# Side-chain swaps in a minibinder against a Bradyrhizobium PPC domain-containing protein

The binder covered a mixed surface on its target, a PPC domain-containing protein from Bradyrhizobium. The site spanned one face of a helix, several strands and adjoining loops, with aromatic and aliphatic side chains lying among lysines and acidic residues. All structures and effects described here were computed, and none rests on a binding measurement.

Target sequence: MKSKTFNDGAERTFVLILDQGEEAFKSITEFADREKITGASISAIGAFSQAKVGWFDFAAKTYKPIEVREQCEVLSLLGDVAQGDDGKANVHLHAVLGLQDGTVRGGHLLSGSVQPTLEVTITEAVVHLRRKKRQDLGIALISI

Starting binder, 65 residues: DKLDQFDLFVIIFDYIYENGISGIDMSALQSVGREVYEEAKENGIPLDTAEQVNAIAKRIIKRYQ

Backbone model:
Amino acid sequence: MKSKTFNDGAERTFVLILDQGEEAFKSITEFADREKITGASISAIGAFSQAKVGWFDFAAKTYKPIEVREQCEVLSLLGDVAQGDDGKANVHLHAVLGLQDGTVRGGHLLSGSVQPTLEVTITEAVVHLRRKKRQDLGIALISI
Amino acid sequence: DKLDQFDLFVIIFDYIYENGISGIDMSALQSVGREVYEEAKENGIPLDTAEQVNAIAKRIIKRYQ
Repeated sequence: MKSKTFNDGAERTFVLILDQGEEAFKSITEFADREKITGASISAIGAFSQAKVGWFDFAAKTYKPIEVREQCEVLSLLGDVAQGDDGKANVHLHAVLGLQDGTVRGGHLLSGSVQPTLEVTITEAVVHLRRKKRQDLGIALISI
Repeated sequence: DKLDQFDLFVIIFDYIYENGISGIDMSALQSVGREVYEEAKENGIPLDTAEQVNAIAKRIIKRYQ
């Protein structure tokens, strides 16, 4: 991984270049924890050699896995960083992944193996973001 | 150990799905993964297989339901 911080004041901007073989969710989460990011937006483009995403079933209150076991284009990787109840960075990412035939898969990112690169921008918010569990939905959502 | 906390995140996700466990969101799953990893490290418990991970996770998941 290579990174650079722009504007080291109240609203920091980070650029991360992930290298082949790095796992995107791990790398972004570890970076956010290390930099003590408590509120930010995330965007990235690049490619994965494989990925796993989840789809939330409201009726069952659980996630269904979707495996992508082939080279794909990261057409979209969007999300946020909020502070979890344990004081650690809580990273939430949704992916749209382009397959070789031009079809797509997508969902909540569980893992993505970078090949050959992923270009990540993290823009820190002026305020802390917190994610709190909605008991009626069984999921944690940003609370403001 | 072969498995890190992010390997645990994916393993525990599959365990939850395969066993029809509900009420665990992605934020809770991240915390469960961290707690399983830390408990295993603190107690010298190996994390080389999904079975070892899920044995610990079964107890910790209840805290988040």

Each candidate was built on the working design, the best one up to that point, and compared with it. Swaps always refer to the binder, and target residues are identified as such.

## 1. p.Gly23Lys + p.Met26Gln

The binder's loop residue Gly23 formed backbone hydrogen bonds with target Lys61 and Lys133, while Met26, in helix 2, rested against target Tyr63, His108 and Leu110. The pair was predicted to impair binding severely and was discarded. No reliable bound arrangement emerged, so new contacts could not be assigned. Crowding at the loop or added polarity on a largely hydrophobic patch could have been responsible.

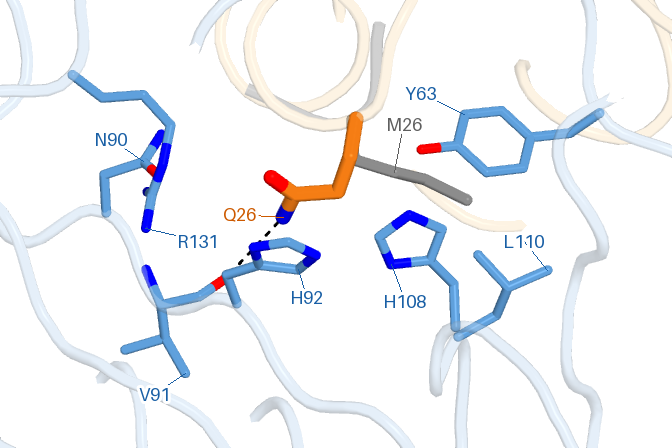
The p.Met26Gln swap near target Tyr63, His108 and Leu110, with the old side chain gray, the new one orange and target residues blue. Only one of the repeated predictions is pictured each time, with dashes for its possible hydrogen bonds; the text goes by what most predictions agree on, which may be fewer bonds.

## 2. p.Phe13Tyr + p.Ser31Val

Phe13, in helix 1, lay against target Tyr63, Pro65 and Leu110, and Ser31 grazed target Asp86. This candidate was predicted to impair binding. Tyr13 kept the old contacts and reached target Lys64, and Val31 pressed against target Asp86. Placing a hydroxyl near nonpolar groups, or a nonpolar group beside a carboxylate, may have outweighed the extra contact.

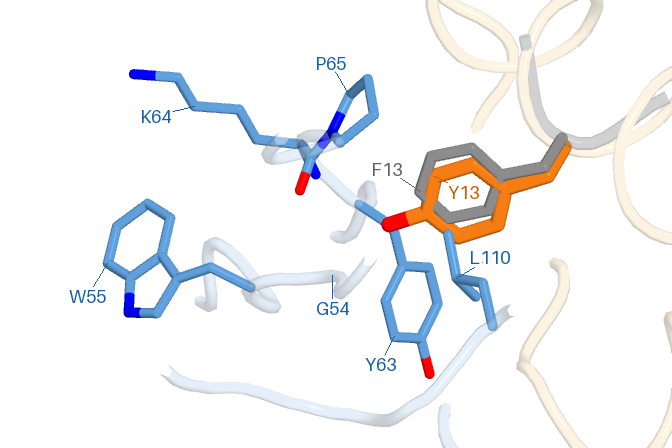
The p.Phe13Tyr swap beside target Tyr63, Lys64, Pro65 and Leu110.

## 3. p.Met26Gln + p.Ser27His

Met26 covered target Tyr63, His108 and Leu110, and its neighbor Ser27 hydrogen-bonded to target Asn90. Binding was predicted to be strongly impaired. Gln26 traded its packing for hydrogen bonds to target Tyr63, His108 and Leu109, while His27 bonded to target Asn90 and Arg131. Polar groups must shed water to form such bonds, which may have made them a poor substitute for methionine packing, although the bulkier histidine could also have contributed.

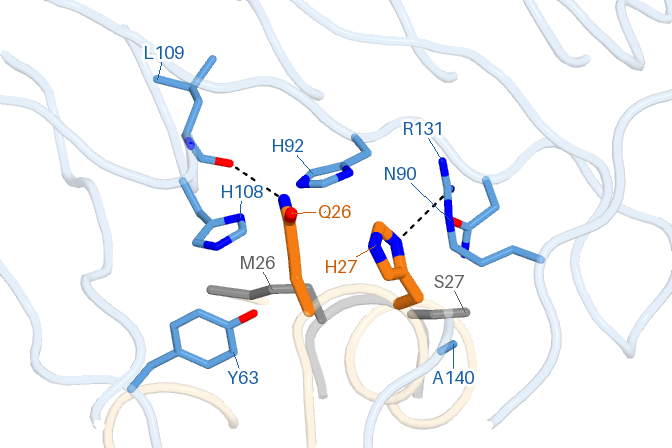
The p.Met26Gln + p.Ser27His swaps among target Tyr63, Asn90, His108, Leu109 and Arg131.

## 4. p.Phe6Met + p.Ser27Thr

Phe6 sat against Phe25, Lys26, Thr29 and Glu30 of the target helix, and Ser27 bonded to target Asn90. Together the swaps were predicted to impair binding greatly. Met6 touched the same residues, but Thr27 lost the hydrogen bond and merely leaned on target Asn90 and Ala140. Binder Asp4 also came near the like-charged target Glu30. The missing ring, the missing bond and this repulsion were all plausible costs.

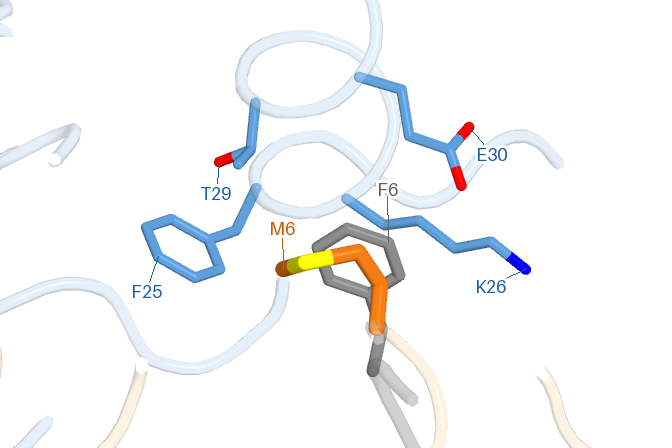
The p.Phe6Met swap against target Phe25, Lys26, Thr29 and Glu30.

## 5. p.Gly33Ala

Gly33, in helix 2, had no persistent contact with the target. Its replacement was predicted to improve binding, and the candidate became the working design. Ala33 also stayed clear of the target. Alanine favors helices more than glycine does, so it may have steadied the helix carrying binder Met26, Ser27, Gln30 and Arg34.

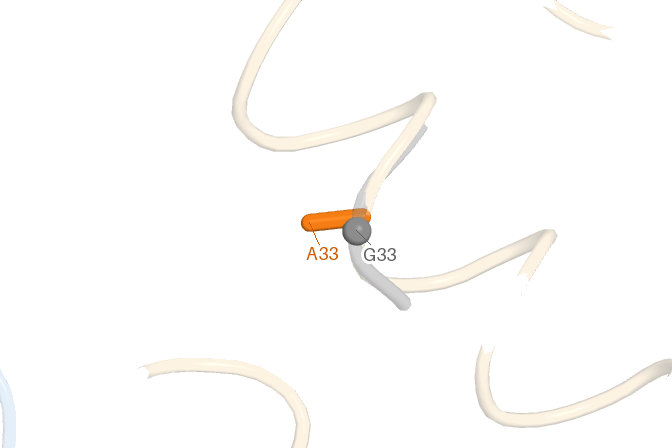
The p.Gly33Ala swap, with no target residue near enough to be drawn.

## 6. p.Phe9Arg + p.Phe13Ala

Both rings projected from helix 1, Phe9 onto target Phe25 and Leu110, and Phe13 onto target Tyr63, Pro65 and Leu110. The combination was predicted to improve binding and was carried forward. Arg9 preserved the packing and added hydrogen bonds to the backbone of target Leu109 and Leu110. Ala13 touched only target Leu110, and binder Gln30 lost its bond to target Val91. Arginine probably suited the site by combining a nonpolar stem with a hydrogen-bonding tip, perhaps given room by alanine, but the swaps were not separated.

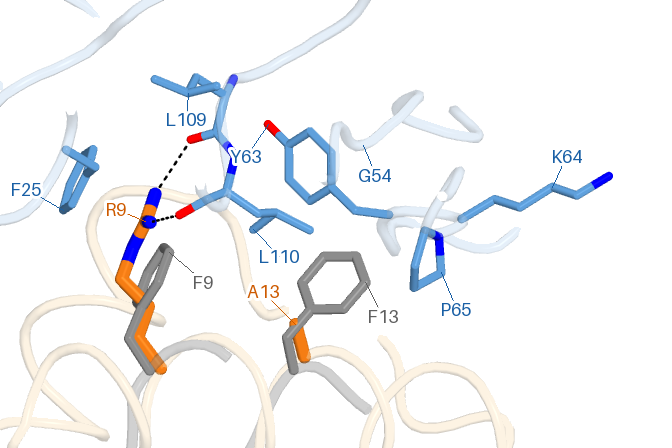
The p.Phe9Arg + p.Phe13Ala swaps near target Phe25, Tyr63, Pro65, Leu109 and Leu110.

## 7. p.Phe6Met + p.Gln30Met

Phe6 lay along the target helix, while Gln30 contacted target Phe25 and bonded to the backbone of target Ala89. The candidate was predicted to impair binding sharply. Met6 no longer reached target Glu30, which again lay near binder Asp4. Met30 lost the hydrogen bond and only brushed target Phe25. Weaker packing around that ring and the loss of a polar anchor were likely causes.

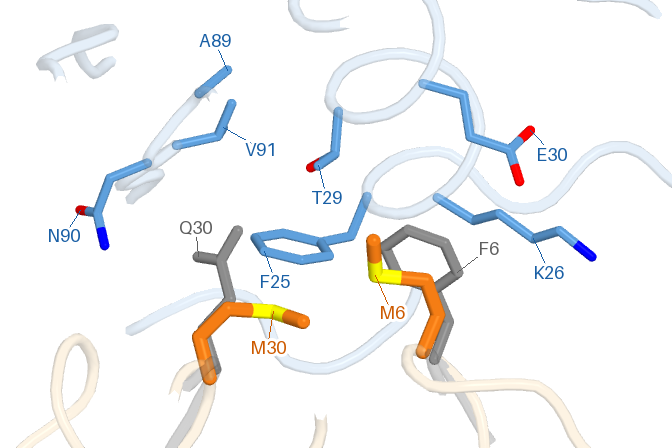
The p.Phe6Met + p.Gln30Met swaps around target Phe25, Lys26, Thr29, Ala89 and Val91.

## 8. p.Asp4Leu + p.Ile16Ala

Asp4 formed a salt bridge with target Lys26, and Ile16 made marginal contact with target Thr62. These swaps were predicted to impair binding substantially, despite added backbone bonds from binder Ile24 to target Lys61 and binder Arg34 to target Ala89. Leu4 lost touch with the target, while Ala16 remained marginal. The broken salt bridge was the most visible explanation, though shortening Ile16 might also have loosened the binder's fold.

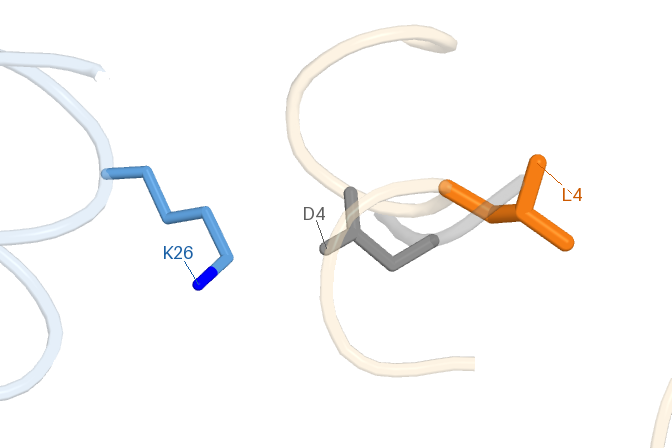
The p.Asp4Leu swap beside target Lys26.

## 9. p.Val10Lys + p.Gly23Asp

Val10 rested against target Lys52, and Gly23 paired with the backbone of target Lys61. A large impairment of binding was predicted. Asp23 retained the pairing and added side-chain contact, while Lys10 contacted target Lys52 and Ser111. Neighboring lysines may have repelled each other, or the loop may have needed glycine's conformational freedom.

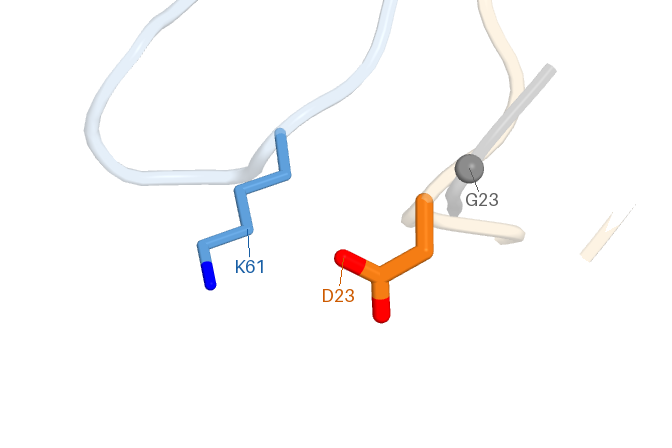
The p.Gly23Asp swap beside target Lys61.

## 10. p.Arg9Met + p.Ile16Gln

Arg9 contacted target Phe25 and Leu110 and bonded to the backbone of target Leu109 and Leu110; Ile16 skimmed target Thr62. The pair was predicted to impair binding. Met9 kept the packing without the hydrogen bonds, and binder Ala13 slipped off target Leu110. New bonds from Gln16 to target Thr62 and Tyr63 apparently did not compensate.

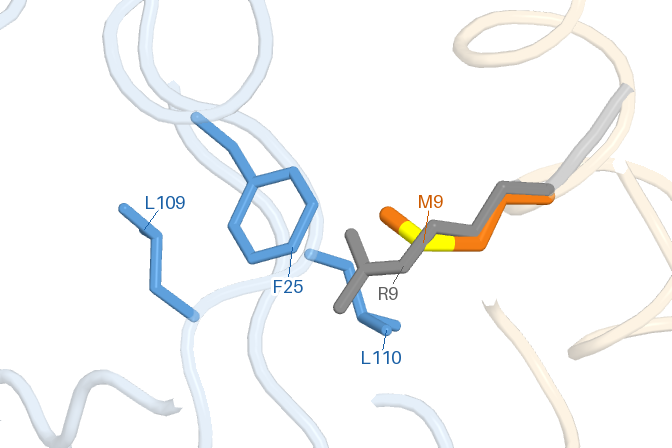
The p.Arg9Met swap near target Phe25, Leu109 and Leu110.

## 11. p.Arg9Lys + p.Gln52Glu

Arg9 anchored to the backbone of target Leu109 and Leu110, whereas Gln52, in helix 3, lay away from the interface. Binding was predicted to be impaired. Lys9 kept the charge and the packing but made neither backbone bond, and the contact from binder Ala13 disappeared again. Since Glu52 stayed off the target, the result suggested that arginine's branched tip mattered beyond its charge.

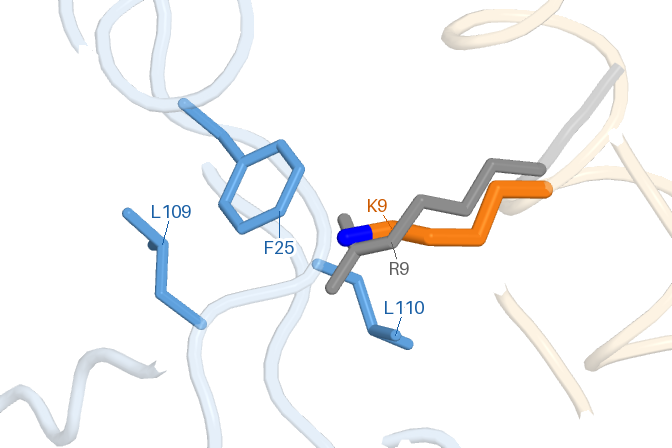
The p.Arg9Lys swap near target Phe25, Leu109 and Leu110.

## 12. p.Pro46Asp

Pro46 occupied a binder loop without lasting target contacts. The swap was predicted to leave binding essentially unchanged and was not retained. Asp46 likewise engaged nothing on the target, consistent with a tolerant position.

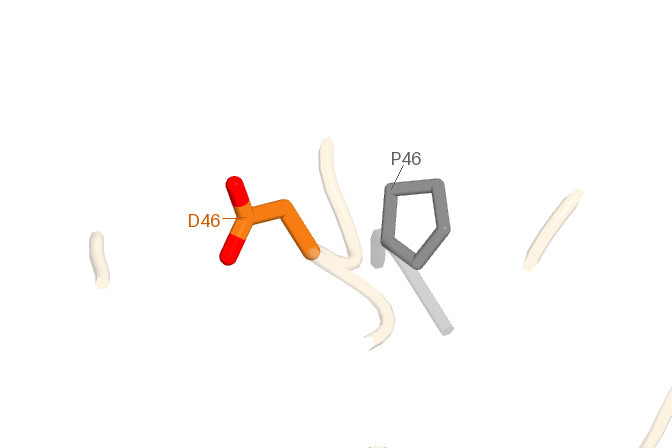
The p.Pro46Asp swap, with no target residue within drawing range.

## 13. p.Tyr17Leu + p.Gln65Leu

Tyr17 lay across target Lys64 and Pro65, while the terminal Gln65 had no stable partner on the target. This candidate was predicted to impair binding heavily. Leu17 reached only target Pro65, and Leu65 gained no contact. The broad tyrosine ring probably covered the lysine stem and proline better than leucine could.

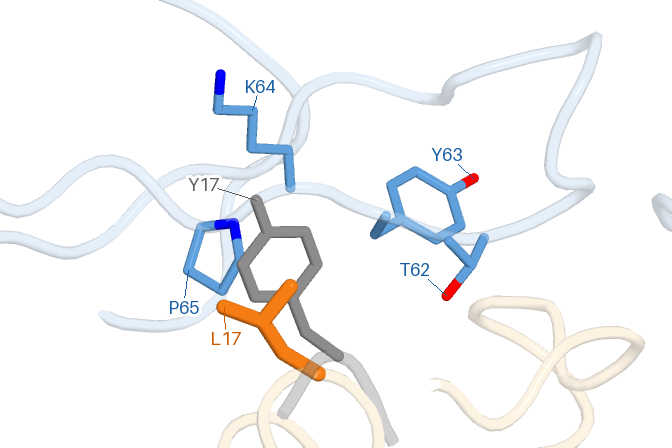
The p.Tyr17Leu swap beside target Lys64 and Pro65.

## 14. p.Arg9Met + p.Met26Ala

Arg9 and Met26 both touched target Leu110, with Arg9 bonding to its backbone and Met26 also meeting target Tyr63 and His108. The swaps were predicted to impair binding. Met9 again lacked the backbone bonds, and neither Ala26 nor binder Ala13 reached target Leu110. Leaving that leucine less covered probably added to the cost.

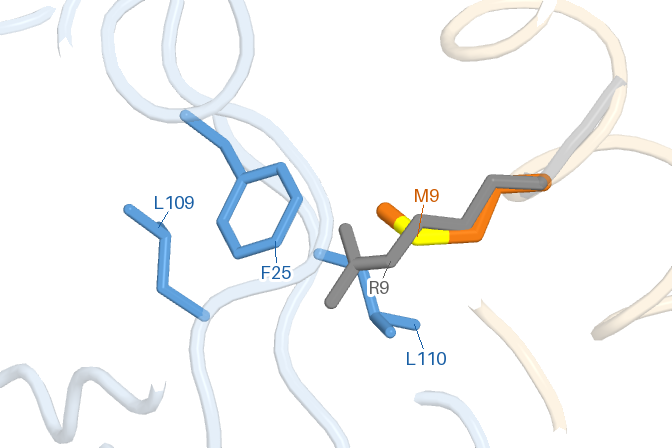
The p.Arg9Met swap alongside target Phe25, Leu109 and Leu110.

## 15. p.Arg9Gln + p.Tyr64Ile

Arg9 bridged target Phe25, Leu109 and Leu110, and Tyr64 lightly touched target Lys133. Here the predicted impairment of binding was severe. Gln9 made no backbone bonds and only glanced off target Phe25 and Leu110, while Ile64 and binder Ala13 lost their target contacts. Glutamine seemed too short to replace arginine, although the missing tyrosine may also have mattered.

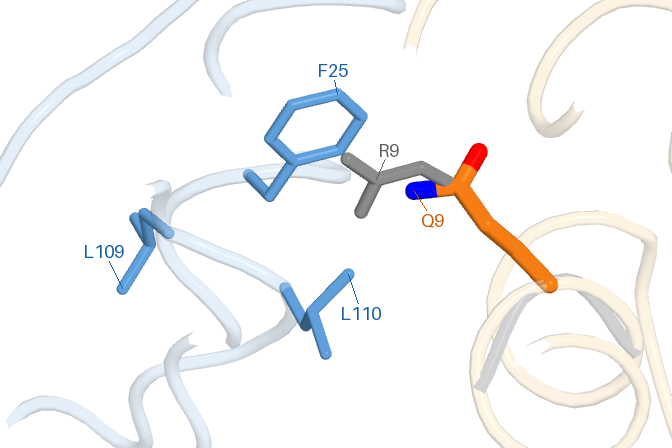
The p.Arg9Gln swap near target Phe25, Leu109 and Leu110.

## 16. p.Asp4Asn + p.Asp14Arg

Asp4 and Asp14 formed salt bridges with target Lys26 and Lys52, respectively. Replacing both was predicted to impair binding. Asn4 still touched target Lys26 but without charge pairing, and Arg14 switched to a salt bridge with target Glu67. The new pairing apparently could not offset the loss of the original ones.

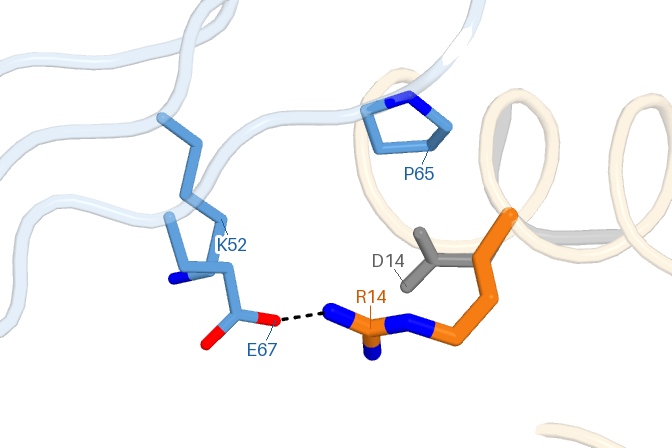
The p.Asp14Arg swap near target Lys52, Pro65 and Glu67.

## 17. p.Phe6Glu

Phe6 covered target Phe25, Lys26, Thr29 and Glu30. This single swap was predicted to impair binding drastically. Glu6 retained only target Phe25 and Lys26, and binder Arg9 lost its bond to target Leu109. Together with the methionine candidates, this suggested that the target helix preferred a flat aromatic partner to a flexible or charged one.

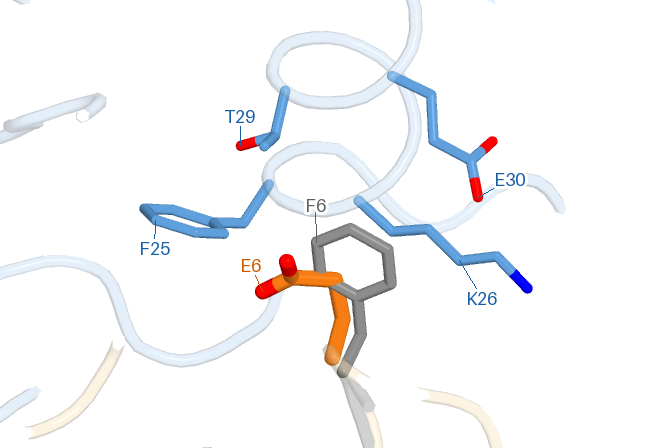
The p.Phe6Glu swap against target Phe25, Lys26, Thr29 and Glu30.

## 18. p.Asp14Asn + p.Gly23Ala

Asp14 paired its charge with target Lys52, and Gly23 bonded to the backbone of target Lys61. Binding was predicted to be greatly impaired. Asn14 reduced the salt bridge to a hydrogen bond, Ala23 kept the backbone pairing, and binder Gln30 came away from target Phe25. Every replacement of Gly23 had accompanied a large predicted loss, hinting that the loop tolerated side chains poorly, though none was tested alone.

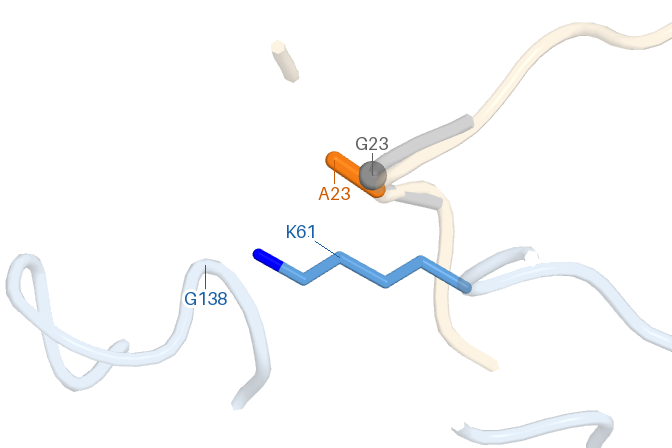
The p.Gly23Ala swap near target Lys61 and Gly138.

## 19. p.Leu3Tyr + p.Leu8Ala

Neither Leu3, in the N-terminal loop, nor Leu8, in helix 1, was in regular contact with the target. The pair was predicted to improve binding and entered the working design. Both new residues stayed off the target, while binder Gln30 regained its bond to the backbone of target Val91. That bond had also appeared in poorer candidates, so the contacts did not explain the gain.

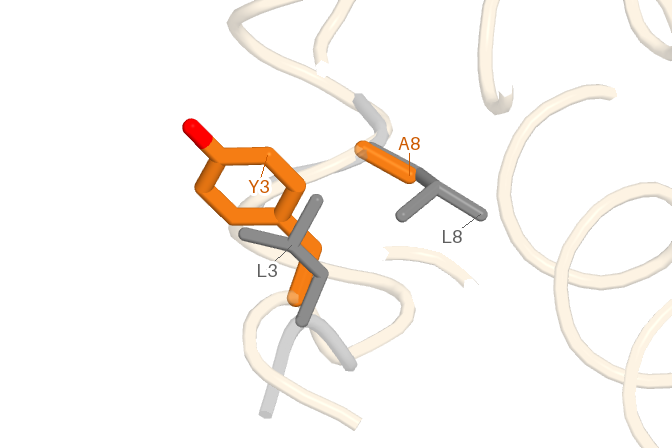
The p.Leu3Tyr + p.Leu8Ala swaps, with no target residue near enough to be shown.

## Final design and interface preferences

The best design overall was candidate 19, carrying p.Leu3Tyr + p.Leu8Ala + p.Phe9Arg + p.Phe13Ala + p.Gly33Ala. It was predicted to bind far better than the starting design, with a confidently modelled interface.

Final sequence: DKYDQFDARVIIADYIYENGISGIDMSALQSVAREVYEEAKENGIPLDTAEQVNAIAKRIIKRYQ

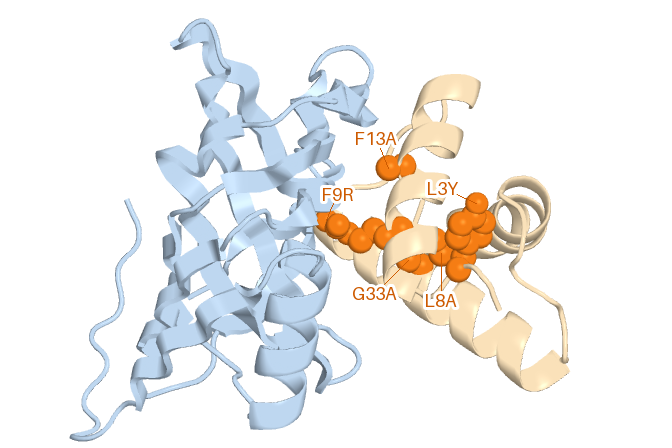
The final complex, with the target pale blue, the binder pale orange and side chains that differ from the start as orange spheres.

The predictions favored aromatic rings at binder position 6, against the target's Phe25 helix, and position 17, across target Lys64 and Pro65. Around target Leu110 they favored a long nonpolar Met26 and an Arg9 able to bond to the backbone, accompanied by a small Ala13. Acidic residues at binder positions 4 and 14 matched target Lys26 and Lys52. Binder Gly23 suited the backbone pairing with target Lys61, a small Ser27 suited target Asn90, and the Gln30 amide suited the backbone of target Ala89 and Val91. Binder Arg34 paired with target Asp86 but was never varied.

Most of these preferences were inferred from paired swaps; the clearest isolated evidence concerned Phe6 and the helix-favoring Ala33 outside the interface. The predictions argued against removing the rings at binder positions 6 and 17, neutralizing the aspartates, adding a side chain at position 23, or exchanging hydrophobic packing for extra polar contacts.